# An antibody Fv on a DUF718 domain protein, mutation by mutation

The target is a DUF718 domain-containing protein from Alphaproteobacteria, and the sequence used may be only one domain of it. The binder is an antibody Fv, a heavy chain (H:) paired with a light chain (L:). Every structure and every outcome here is computed by a prediction model; none has been measured in an assay.

Target sequence: MMAAMNIVRMRVKPEREAEWLRFHRERDIGDFEGMTSLRVIRIGEHEYMVLGEWISMEALAATRPTMIAALDDFRDMLEELAEGGAVTDPRSGEVVIERLP

Starting design: VH: EVQLVESGGGLVQPKGSLKLSCAASGFTFSDFNMNWVRQAPGKGLEWVARIYSGSLSYVTYYADSVKDRFTISRDDSQSMLYLQMNNLKTEDTAMYYCVRGPKPYWGQGTSVTVSS VL: DIQMTQSPASLSASVGETVTITCRASGNVFIFLAWFQQKQGKSPQLLVYNANKLADGVPSRFSGSGSGTQYSLKINSLQPEDFGSYYCQHAFSPPKTFGGGTKLEIK

In silico complex, binder last:
């Protein structure tokens, strides 16, 4: 069974940033079946990547409806990444190489 | 068919101890986080304790009202959930439910009465 | 910890009426909110999860709504089997606390 990752880039409205960080800090990731880690990295001013690691692509796909259900609150906290464009830039895939020290 | 069957309830005196069990079947027990929820006679639901699956290293959480007196544990090889209750108080009198999460499913409950 | 305040505590209604039960959270639970029904002498059963999604087998006369800190359960055209107690529970972060409950009684 191959591990998987999803990676979502977004920009957060400055006035909503504390609330957006609280959501990620506090949400119970243990109820996301198959998630093995969550990281939130800052990649620019008010700009973040959320990185989830999963035991498999199947586990990631099974959780998608729950992630989408939270989206209305998230969407209101986010800015368009380009004029007229989407507010998130998601990618996902299998881990094909893993190296640990 | 998912089933959760609680047992081990009964009458116990204050400061006594009791161990509740919950036998699970019909699903892969080791994949699920598990909870105890109680309901005092004529009262509402109160979450008591939670234990995560082994993928989260069996982390536990307790309600403040039972912290340091109750211990939640599980045996994944036997598909069993446990609640060790020590130093019992009259306010612990309730129906105790075994509850699976996520995808909640509730057992039938086992009754605990703490009385002199 | 997030506390759930549920209202009303009790409610009388007739078959065929529409009722609404509300829950307020002391902090944002981001739609991670469930509703349970408990009939007299039975264990609770899931009605609604993620604020507005019906559990399997639940009649469409039940609906959930809300976001942030304010959530509601609406029951249209009450049936005799709908009388009992209703509880909300947030599922955002442990501890995942319950509201105080609403006893729905026949008028």
């Amino acid at each position: 069974m191959m591990a998987a990752m999803n990676i979502v880039r977004m920009r957060v409205k400055p006035e909503r940033e504390a609330e957006w960080l609280r959501f990620h800090r506090e949400r119970d990731i243990g109820d996301f079946e198959g998630m093995t880690s969550l990281r939130v990295i800052r990649i620019g001013e008010h700009e973040y990547m959320v990185l989830g690691e999963w035991i498999s692509m199947e586990a990631l796909a099974a959780t998608r409806p729950t992630m989408i259900a939270a989206l209305d609150d998230f969407r209101d906290m986010l800015e368009e990444l380009a004029e007229g464009g989407a507010v998130t830039d998601p990618r996902s895939g299998e881990v094909v190489i893993e190296r640990l020290p | 068919e998912v089933q959760l069957v609680e047992s081990g309830g009964g009458l116990v005196q204050p400061k006594g101890s009791l161990k509740l069990s919950c036998a699970a079947s019909g699903f892969t027990f080791s994949d699920f986080n598990m909870n105890w929820v109680r309901q005092a006679p004529g009262k509402g639901l109160e979450w008591v304790a939670r234990i995560y699956s082994g993928s989260l290293s069996y982390v536990t959480y307790y309600a403040d009202s039972v912290k340091d007196r109750f211990t939640i544990s599980r045996d994944d090889s036997q598909s069993m959930l446990y609640l060790q209750m020590n130093n019992l108080k009259t306010e612990d009198t309730a129906m105790y439910y075994c509850v699976r999460g996520p995808k909640p499913y509730w057992g039938q409950g086992t009754s605990v009465t703490v009385s002199s | 910890d997030i506390q759930m305040t549920q209202s009303p505590a009790s409610l009388s209604a007739s078959v065929g009426e529409t009722v609404t039960i509300t829950c307020r959270a002391s902090g944002n639970v981001f739609i991670f909110l469930a509703w349970f029904q408990q009939k007299q002498g039975k264990s609770p059963q899931l009605l609604v999860y993620n604020a507005n999604k019906l559990a399997d087998g639940v009649p469409s006369r039940f609906s959930g709504s809300g976001s942030g800190t304010q959530y509601s359960l609406k029951i249209n055209s009450l049936q005799p089997e709908d009388f009992g107690s209703y509880y909300c529970q947030h599922a955002f972060s442990p501890p995942k606390t319950f509201g105080g409950g609403t006893k729905l009684e026949i008028k």

Residues are numbered sequentially along each chain, not by an antibody scheme. Binder residues carry the H: or L: prefix; target residues have none.

The starting design sits on a helix and the turn that follows it, a surface rich in acid. H:R50 and L:K96 both form salt bridges with D28 and D31, and H:K103 forms one with E33. H:Y52 hydrogen-bonds to D28, and H:N33 to D31 and the backbone of G30. The light chain supplies the greasy part: L:F30, L:F32 and L:F92 gather around F23, L:I31 rests on A69, and L:N28 holds E19. This is the first working design.

## 1. L:F30L + L:S93Y

Together, these two mutations are predicted to be severely damaging, so the working design stands. L:F30, in CDR-L1, lies against F23 and D73, while L:S93, in CDR-L3, touches E26. With both changed, the model no longer settles on a reliable pose, so there are no new contacts to read. Leucine keeps the greasy character of L:F30 but loses its aromatic ring, and tyrosine is far bulkier than serine. Either change could be responsible, and this round can't separate them.

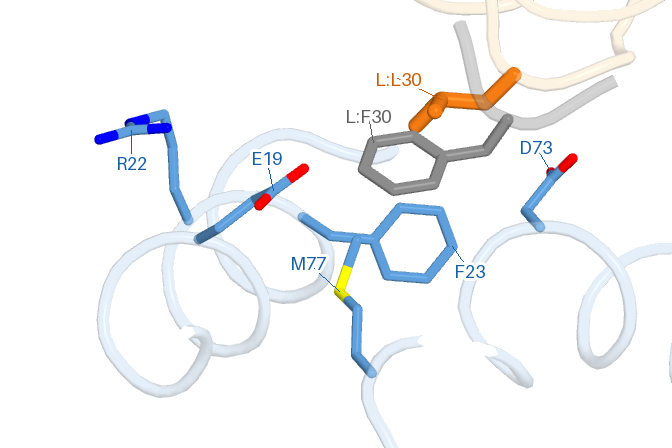
Close-up of L:F30L, with the old side chain in gray, the new one in orange and target residues including E19, F23 and D73 in blue. In every panel, a dashed line is a polar contact in that particular model; only those that persist from model to model count as bonds in the text.

## 2. H:P102S + L:I31L + L:P94R + L:K96Y

Predicted affinity decreases sharply with this set, and the working design is kept. H:P102 in CDR-H3 rests on D31, L:I31 on A69 and L:P94 on D28, while L:K96 pairs with both D28 and D31. The variant has no dependable modelled pose. Tyrosine at L:96 removes a positive charge facing two acids, a plausible part of the loss, though L:P94R brings a positive charge in next door. With four changes at once, no single one can be blamed.

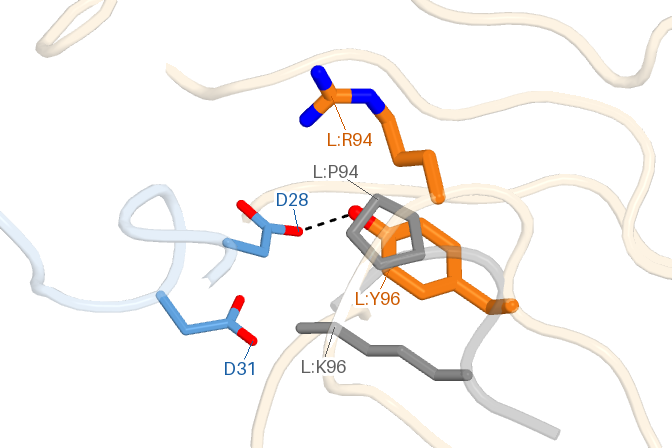
Close-up of L:K96Y and L:P94R, with target residues D28 and D31.

## 3. L:V29I

This mutation is predicted to be tolerated, with essentially no change, and it is not carried forward. L:V29 lies in CDR-L1 between residues that do touch the target, but has no steady contact of its own. Isoleucine has none either. One greasy side chain replaces another of similar size away from the interface, which probably explains the flat result.

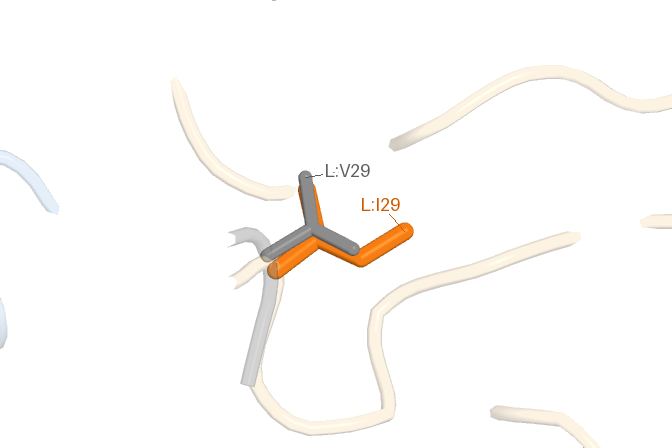
Close-up of L:V29I, where no target residue is close enough to be drawn.

## 4. H:D31N + H:Y52D

The pair is predicted to improve binding, and both mutations enter the working design. H:Y52 in CDR-H2 gives up its hydrogen bond to D28 and its packing on D28 and G30; the aspartate that replaces it has no steady contact. H:D31 in CDR-H1 had none before, and H:N31 now lies loosely near E33, G34 and I55.

The whole pose shifts as well. H:F32 comes to rest on E33, and H:S55 packs on G34 and hydrogen-bonds to the backbone of M35. In exchange, H:N33 and H:R50 lose their contacts with D31, and L:F30 leaves D73. Removing a negative charge close to E33 may help, but the two mutations were not tested apart.

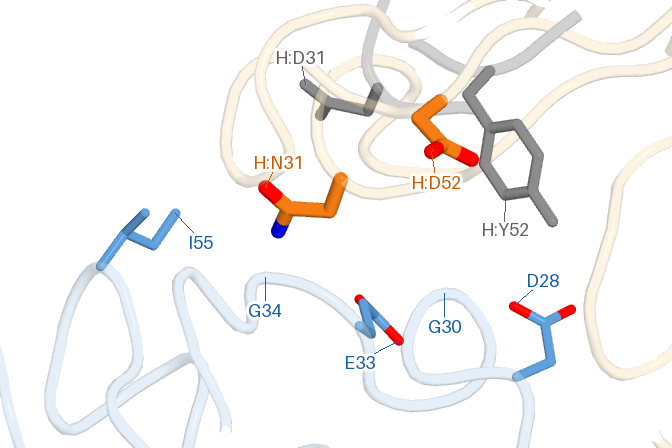
Close-up of H:Y52D and H:D31N, with target residues D28, G30, E33, G34 and I55.

## 5. L:P94A

Here the modelled interaction is about as strong as before, and the working design does not change. L:P94 in CDR-L3 lies against D28, and the smaller alanine loses that contact. Its loss seems to cost little, perhaps because the neighboring L:K96 still engages D28 through charge.

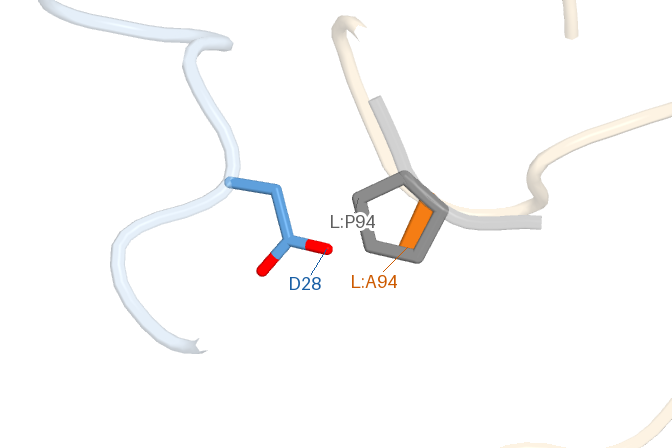
Close-up of L:P94A, with target residue D28.

## 6. H:N31Y + L:N28E + L:A91H + L:K96N

This combination is predicted to impair binding severely, and none of it is kept. Before the change, H:N31 sits loosely by E33, G34 and I55, L:N28 makes a backbone hydrogen bond to R22, and L:A91 lightly grazes D31. L:K96 carries the salt bridges to D28 and D31. Afterward, the model finds no trustworthy arrangement. Asparagine at L:96 gives up a positive charge opposite two acids, which is a likely contributor, but the round doesn't isolate it.

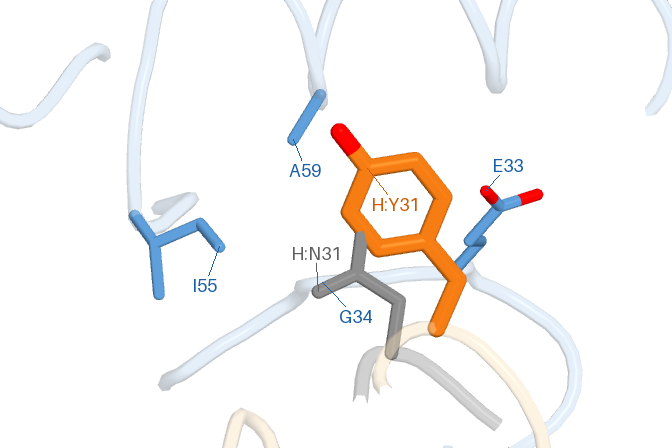
Close-up of H:N31Y, the variant laid onto the earlier design's pose, with target residues E33, G34, I55 and A59.

## 7. H:P102F

Predicted affinity decreases with this single mutation, so the proline stays. H:P102 sits in CDR-H3 against D31, and the phenylalanine is modelled against the same residue. The listed contact is therefore unchanged and does not explain the loss. A possible reason is that a large aromatic ring is a poorer neighbor for an acid than a compact proline.

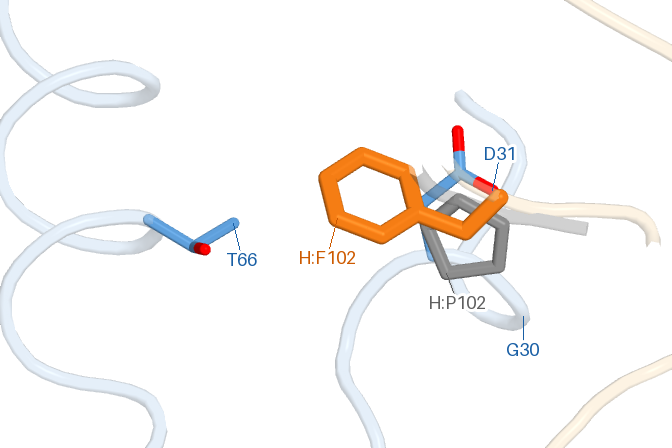
Close-up of H:P102F, with target residues G30, D31 and T66.

## 8. L:F32L

This mutation is predicted to be advantageous, and it joins the working design. In the shifted pose, L:F32 in CDR-L1 packs on F23, R27 and D73. The smaller leucine keeps only R27, and the backbone hydrogen bond from L:N28 to R22 disappears too. On paper, the interface has lost contacts, so they don't account for the gain. What the round does show is that an aromatic ring is not required here.

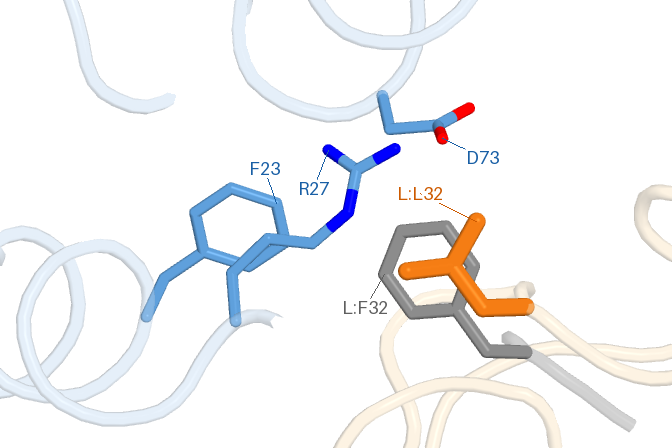
Close-up of L:F32L, with target residues F23, R27 and D73.

## 9. L:F30K + L:F92P

Both mutations together are predicted to be highly damaging, and the working design is retained. L:F30 now packs on E19, F23 and M77. L:F92 in CDR-L3 packs on F23, E26 and R27, and its backbone hydrogen-bonds with the backbone of D28. No reliable pose survives the double change. Two large greasy side chains that meet at F23 are lost at once, which probably matters, though the share of each is unknown.

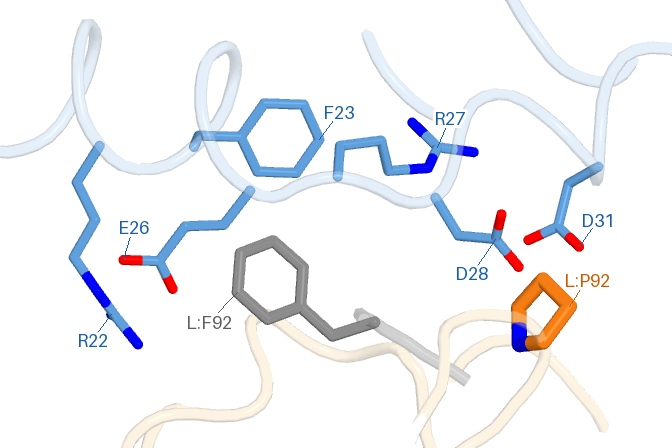
Close-up of L:F92P, the variant laid onto the earlier design's pose, with target residues including F23, E26, R27 and D28.

## 10. H:S55T + L:L32V

The modelled interaction gets weaker with this pair, and neither mutation is adopted. H:S55 in CDR-H2 packs on G34 and T36 and hydrogen-bonds to the backbone of M35. Threonine keeps that hydrogen bond and T36, but trades G34 for I55. At L:32, the shorter valine makes only light contact with R27 and D73, where leucine packed firmly on R27. That thinner contact may contribute, but the two effects can't be separated.

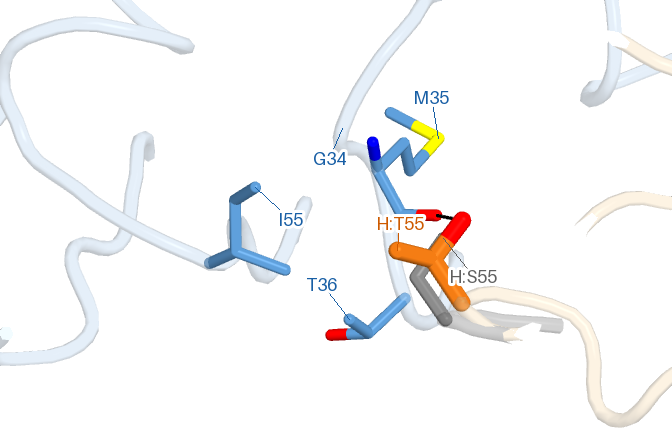
Close-up of H:S55T, with target residues G34, M35, T36 and I55.

## 11. H:L56Y + H:K103I

These mutations are predicted to weaken binding greatly, and the working design holds. H:L56 in CDR-H2 packs on I29 and T36. Its tyrosine replacement packs on I29 and G30 and hydrogen-bonds to the backbone of I29 and M35. H:K103 in CDR-H3 loses its salt bridge with E33, since isoleucine has no charge and finds no steady contact.

H:N31 gains a hydrogen bond to E33, while H:S55 lets go of G34 and M35. The lost charge pair is a reasonable suspect, but H:L56Y changed in the same round.

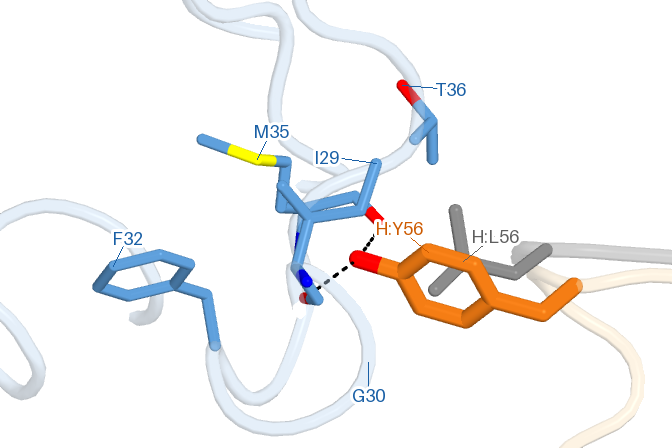
Close-up of H:L56Y, with target residues I29, G30, F32, M35 and T36.

## 12. L:F92E

On its own, this mutation is predicted to be severely damaging, and L:F92 remains. The phenylalanine packs on F23, E26 and R27, with its backbone paired to D28. With glutamate in its place, the model gives no pose worth trusting. The likely reason is charge: a new acid lands beside E26 and D28, where a greasy side chain had been.

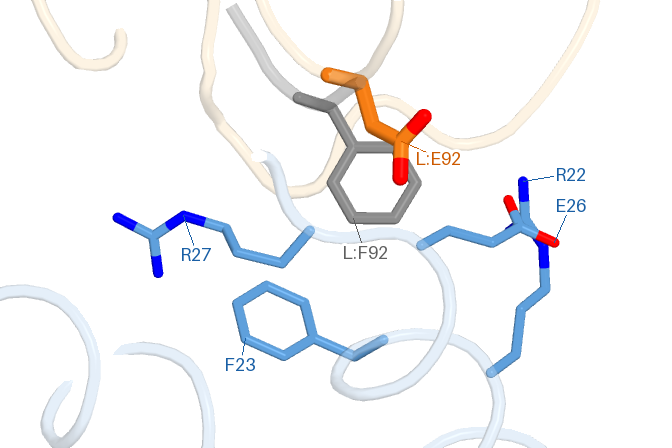
Close-up of L:F92E, the variant laid onto the earlier design's pose, with target residues R22, F23, E26 and R27.

## 13. L:F30L

Predicted affinity decreases steeply with this one mutation, so the phenylalanine stays. L:F30 packs on E19, F23 and M77; the leucine still reaches F23 but swaps E19 and M77 for D73. H:N33 regains a hydrogen bond to D31, which evidently does not compensate. Because the mutation stands alone, this loss belongs to it. Leucine is greasy too, so the missing aromatic ring is the probable cause.

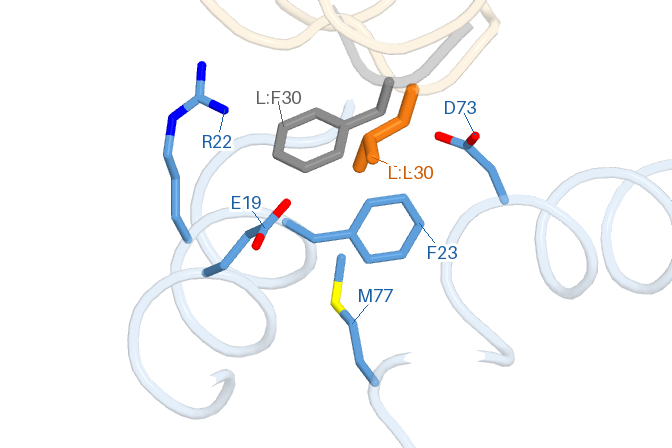
Close-up of L:F30L, with target residues E19, R22, F23, D73 and M77.

## 14. L:F92L

This mutation is predicted to be tolerated, with no meaningful difference, and the working design keeps its phenylalanine. L:L92 loses F23 but still packs on E26 and R27 and preserves the backbone pairing with D28. Leucine remains large and greasy, which seems to be enough here.

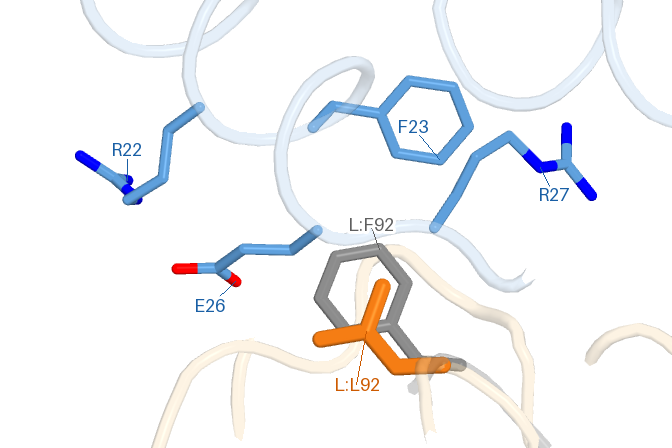
Close-up of L:F92L, with target residues R22, F23, E26 and R27.

## 15. H:F32Y + H:L56Y + H:G101K + L:L32F

The modelled interaction gets far weaker with this set, and all four mutations are dropped. H:F32 packs on E33, H:L56 on I29 and T36, and L:L32 on R27, while H:G101 has no steady contact. The variant yields no confident placement, so its contacts explain nothing. The set places tyrosine at H:56 and restores the original phenylalanine at L:32, but the round cannot say which change does the harm.

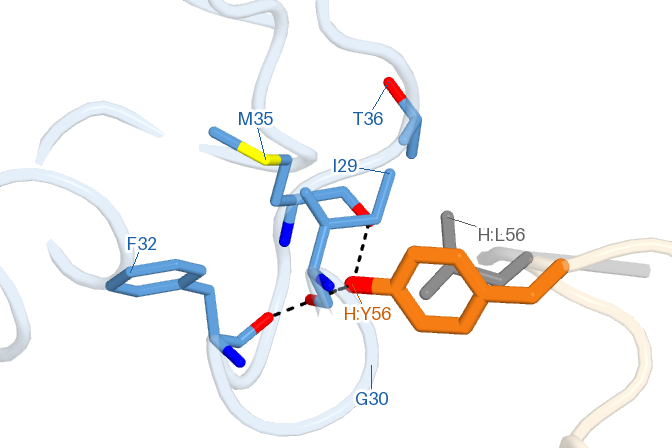
Close-up of H:L56Y, with target residues I29, G30, F32, M35 and T36.

## 16. H:N33L + L:G27K + L:I31L + L:S93N

The four mutations together are predicted to improve binding, and all are carried forward. H:L33 packs on G30, replacing the asparagine's hydrogen bond to that residue's backbone. L:N93 keeps the packing on E26 and adds a hydrogen bond to it. L:L31 touches D73 more lightly than the isoleucine did.

L:K27 lies against R22, an awkward pairing of like charges, while L:N28 regains its backbone hydrogen bond to R22. The new polar contact at E26 is a plausible source of gain, but credit can't be divided among the four.

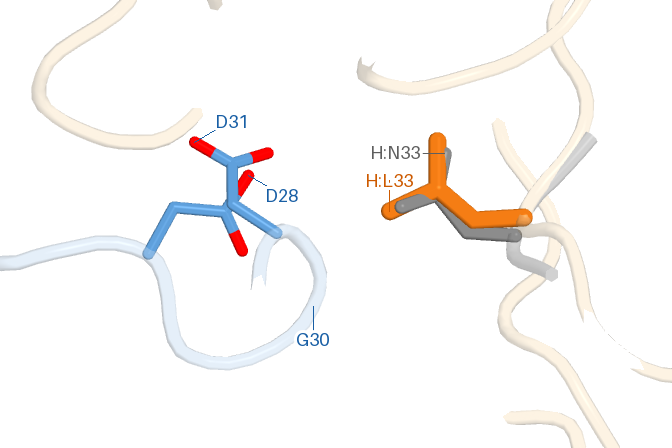
Close-up of H:N33L, with target residues D28, G30 and D31.

## 17. H:F32I + L:A91V

This pair is predicted to leave binding about where it was, and the working design is unchanged. H:I32 only grazes E33, where the phenylalanine packed more fully. L:V91 stays lightly placed near R27 and D31, just as the alanine was. The salt bridge from H:K103 to E33 also vanishes from the model, with no clear penalty. The contacts do not show what offsets it.

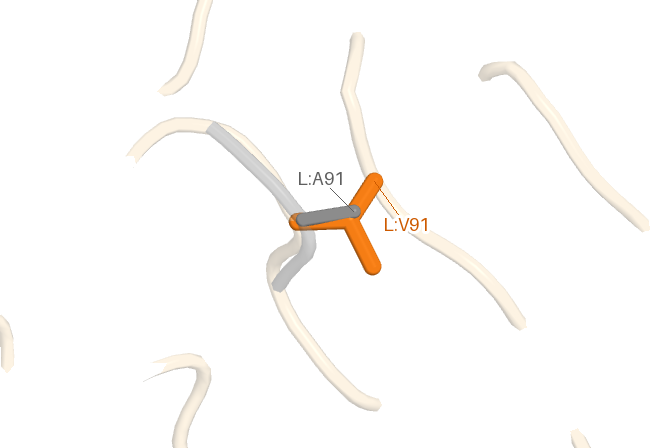
Close-up of L:A91V, where no target residue is close enough to be drawn.

## The final design

The best design is the one reached in round 16. It carries H:D31N + H:N33L + H:Y52D on the heavy chain and L:G27K + L:I31L + L:F32L + L:S93N on the light chain. It is predicted to bind far better than the starting design, with a confidently modelled interface.

Final design: VH: EVQLVESGGGLVQPKGSLKLSCAASGFTFSNFLMNWVRQAPGKGLEWVARIDSGSLSYVTYYADSVKDRFTISRDDSQSMLYLQMNNLKTEDTAMYYCVRGPKPYWGQGTSVTVSS VL: DIQMTQSPASLSASVGETVTITCRASKNVFLLLAWFQQKQGKSPQLLVYNANKLADGVPSRFSGSGSGTQYSLKINSLQPEDFGSYYCQHAFNPPKTFGGGTKLEIK

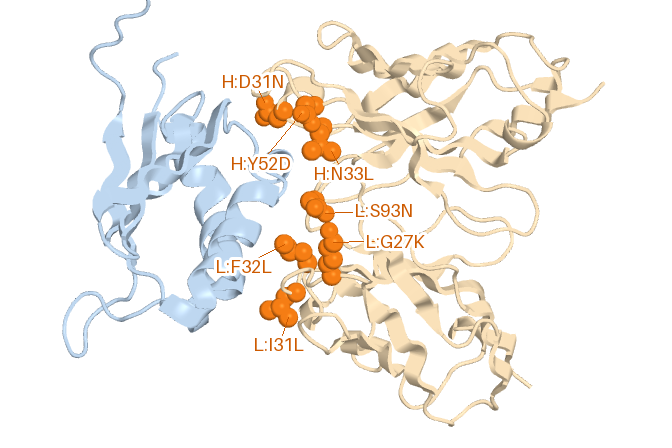
The whole final complex, with the target in pale blue, the binder in pale orange and the side chains that differ from the start as orange spheres.

## What this target wants from a binder

The predictions favor a greasy light-chain anchor at F23, flanked by positive charge facing the acids. L:30 is the most demanding position: phenylalanine is favored, and leucine alone costs a great deal. L:92 is more forgiving, accepting phenylalanine or leucine but not glutamate. At L:32, leucine is favored over phenylalanine; valine appeared only in a weaker pair.

For the acidic turn, the predictions favor keeping lysine at L:96, opposite D28 and D31, and arginine at H:50, which was never varied. Both replacements at L:96 came in failed combinations, so its importance is likely rather than proven. Lysine at H:103 suits E33, but the evidence is mixed: losing the charge accompanied a large drop in one round, while losing the salt bridge alongside other changes cost nothing clear in another.

Around these, compact or modest side chains do best. Proline is favored over phenylalanine at H:102, and L:94 tolerates alanine. Leucine at H:56 and serine at H:55 are the safer choices, though their alternatives were tried only in company. Asparagine at H:31 and L:93, aspartate at H:52 and leucine at H:33 all arrived in successful groups, so their individual worth is unsettled.

What to avoid, on these predictions, is new acid beside E26 and D28, loss of the aromatic ring at L:30, and added bulk at H:102. A longer contact list is not a reliable guide either: H:Y52D with H:D31N, and L:F32L alone, gave up contacts at the mutated positions and were still predicted to help.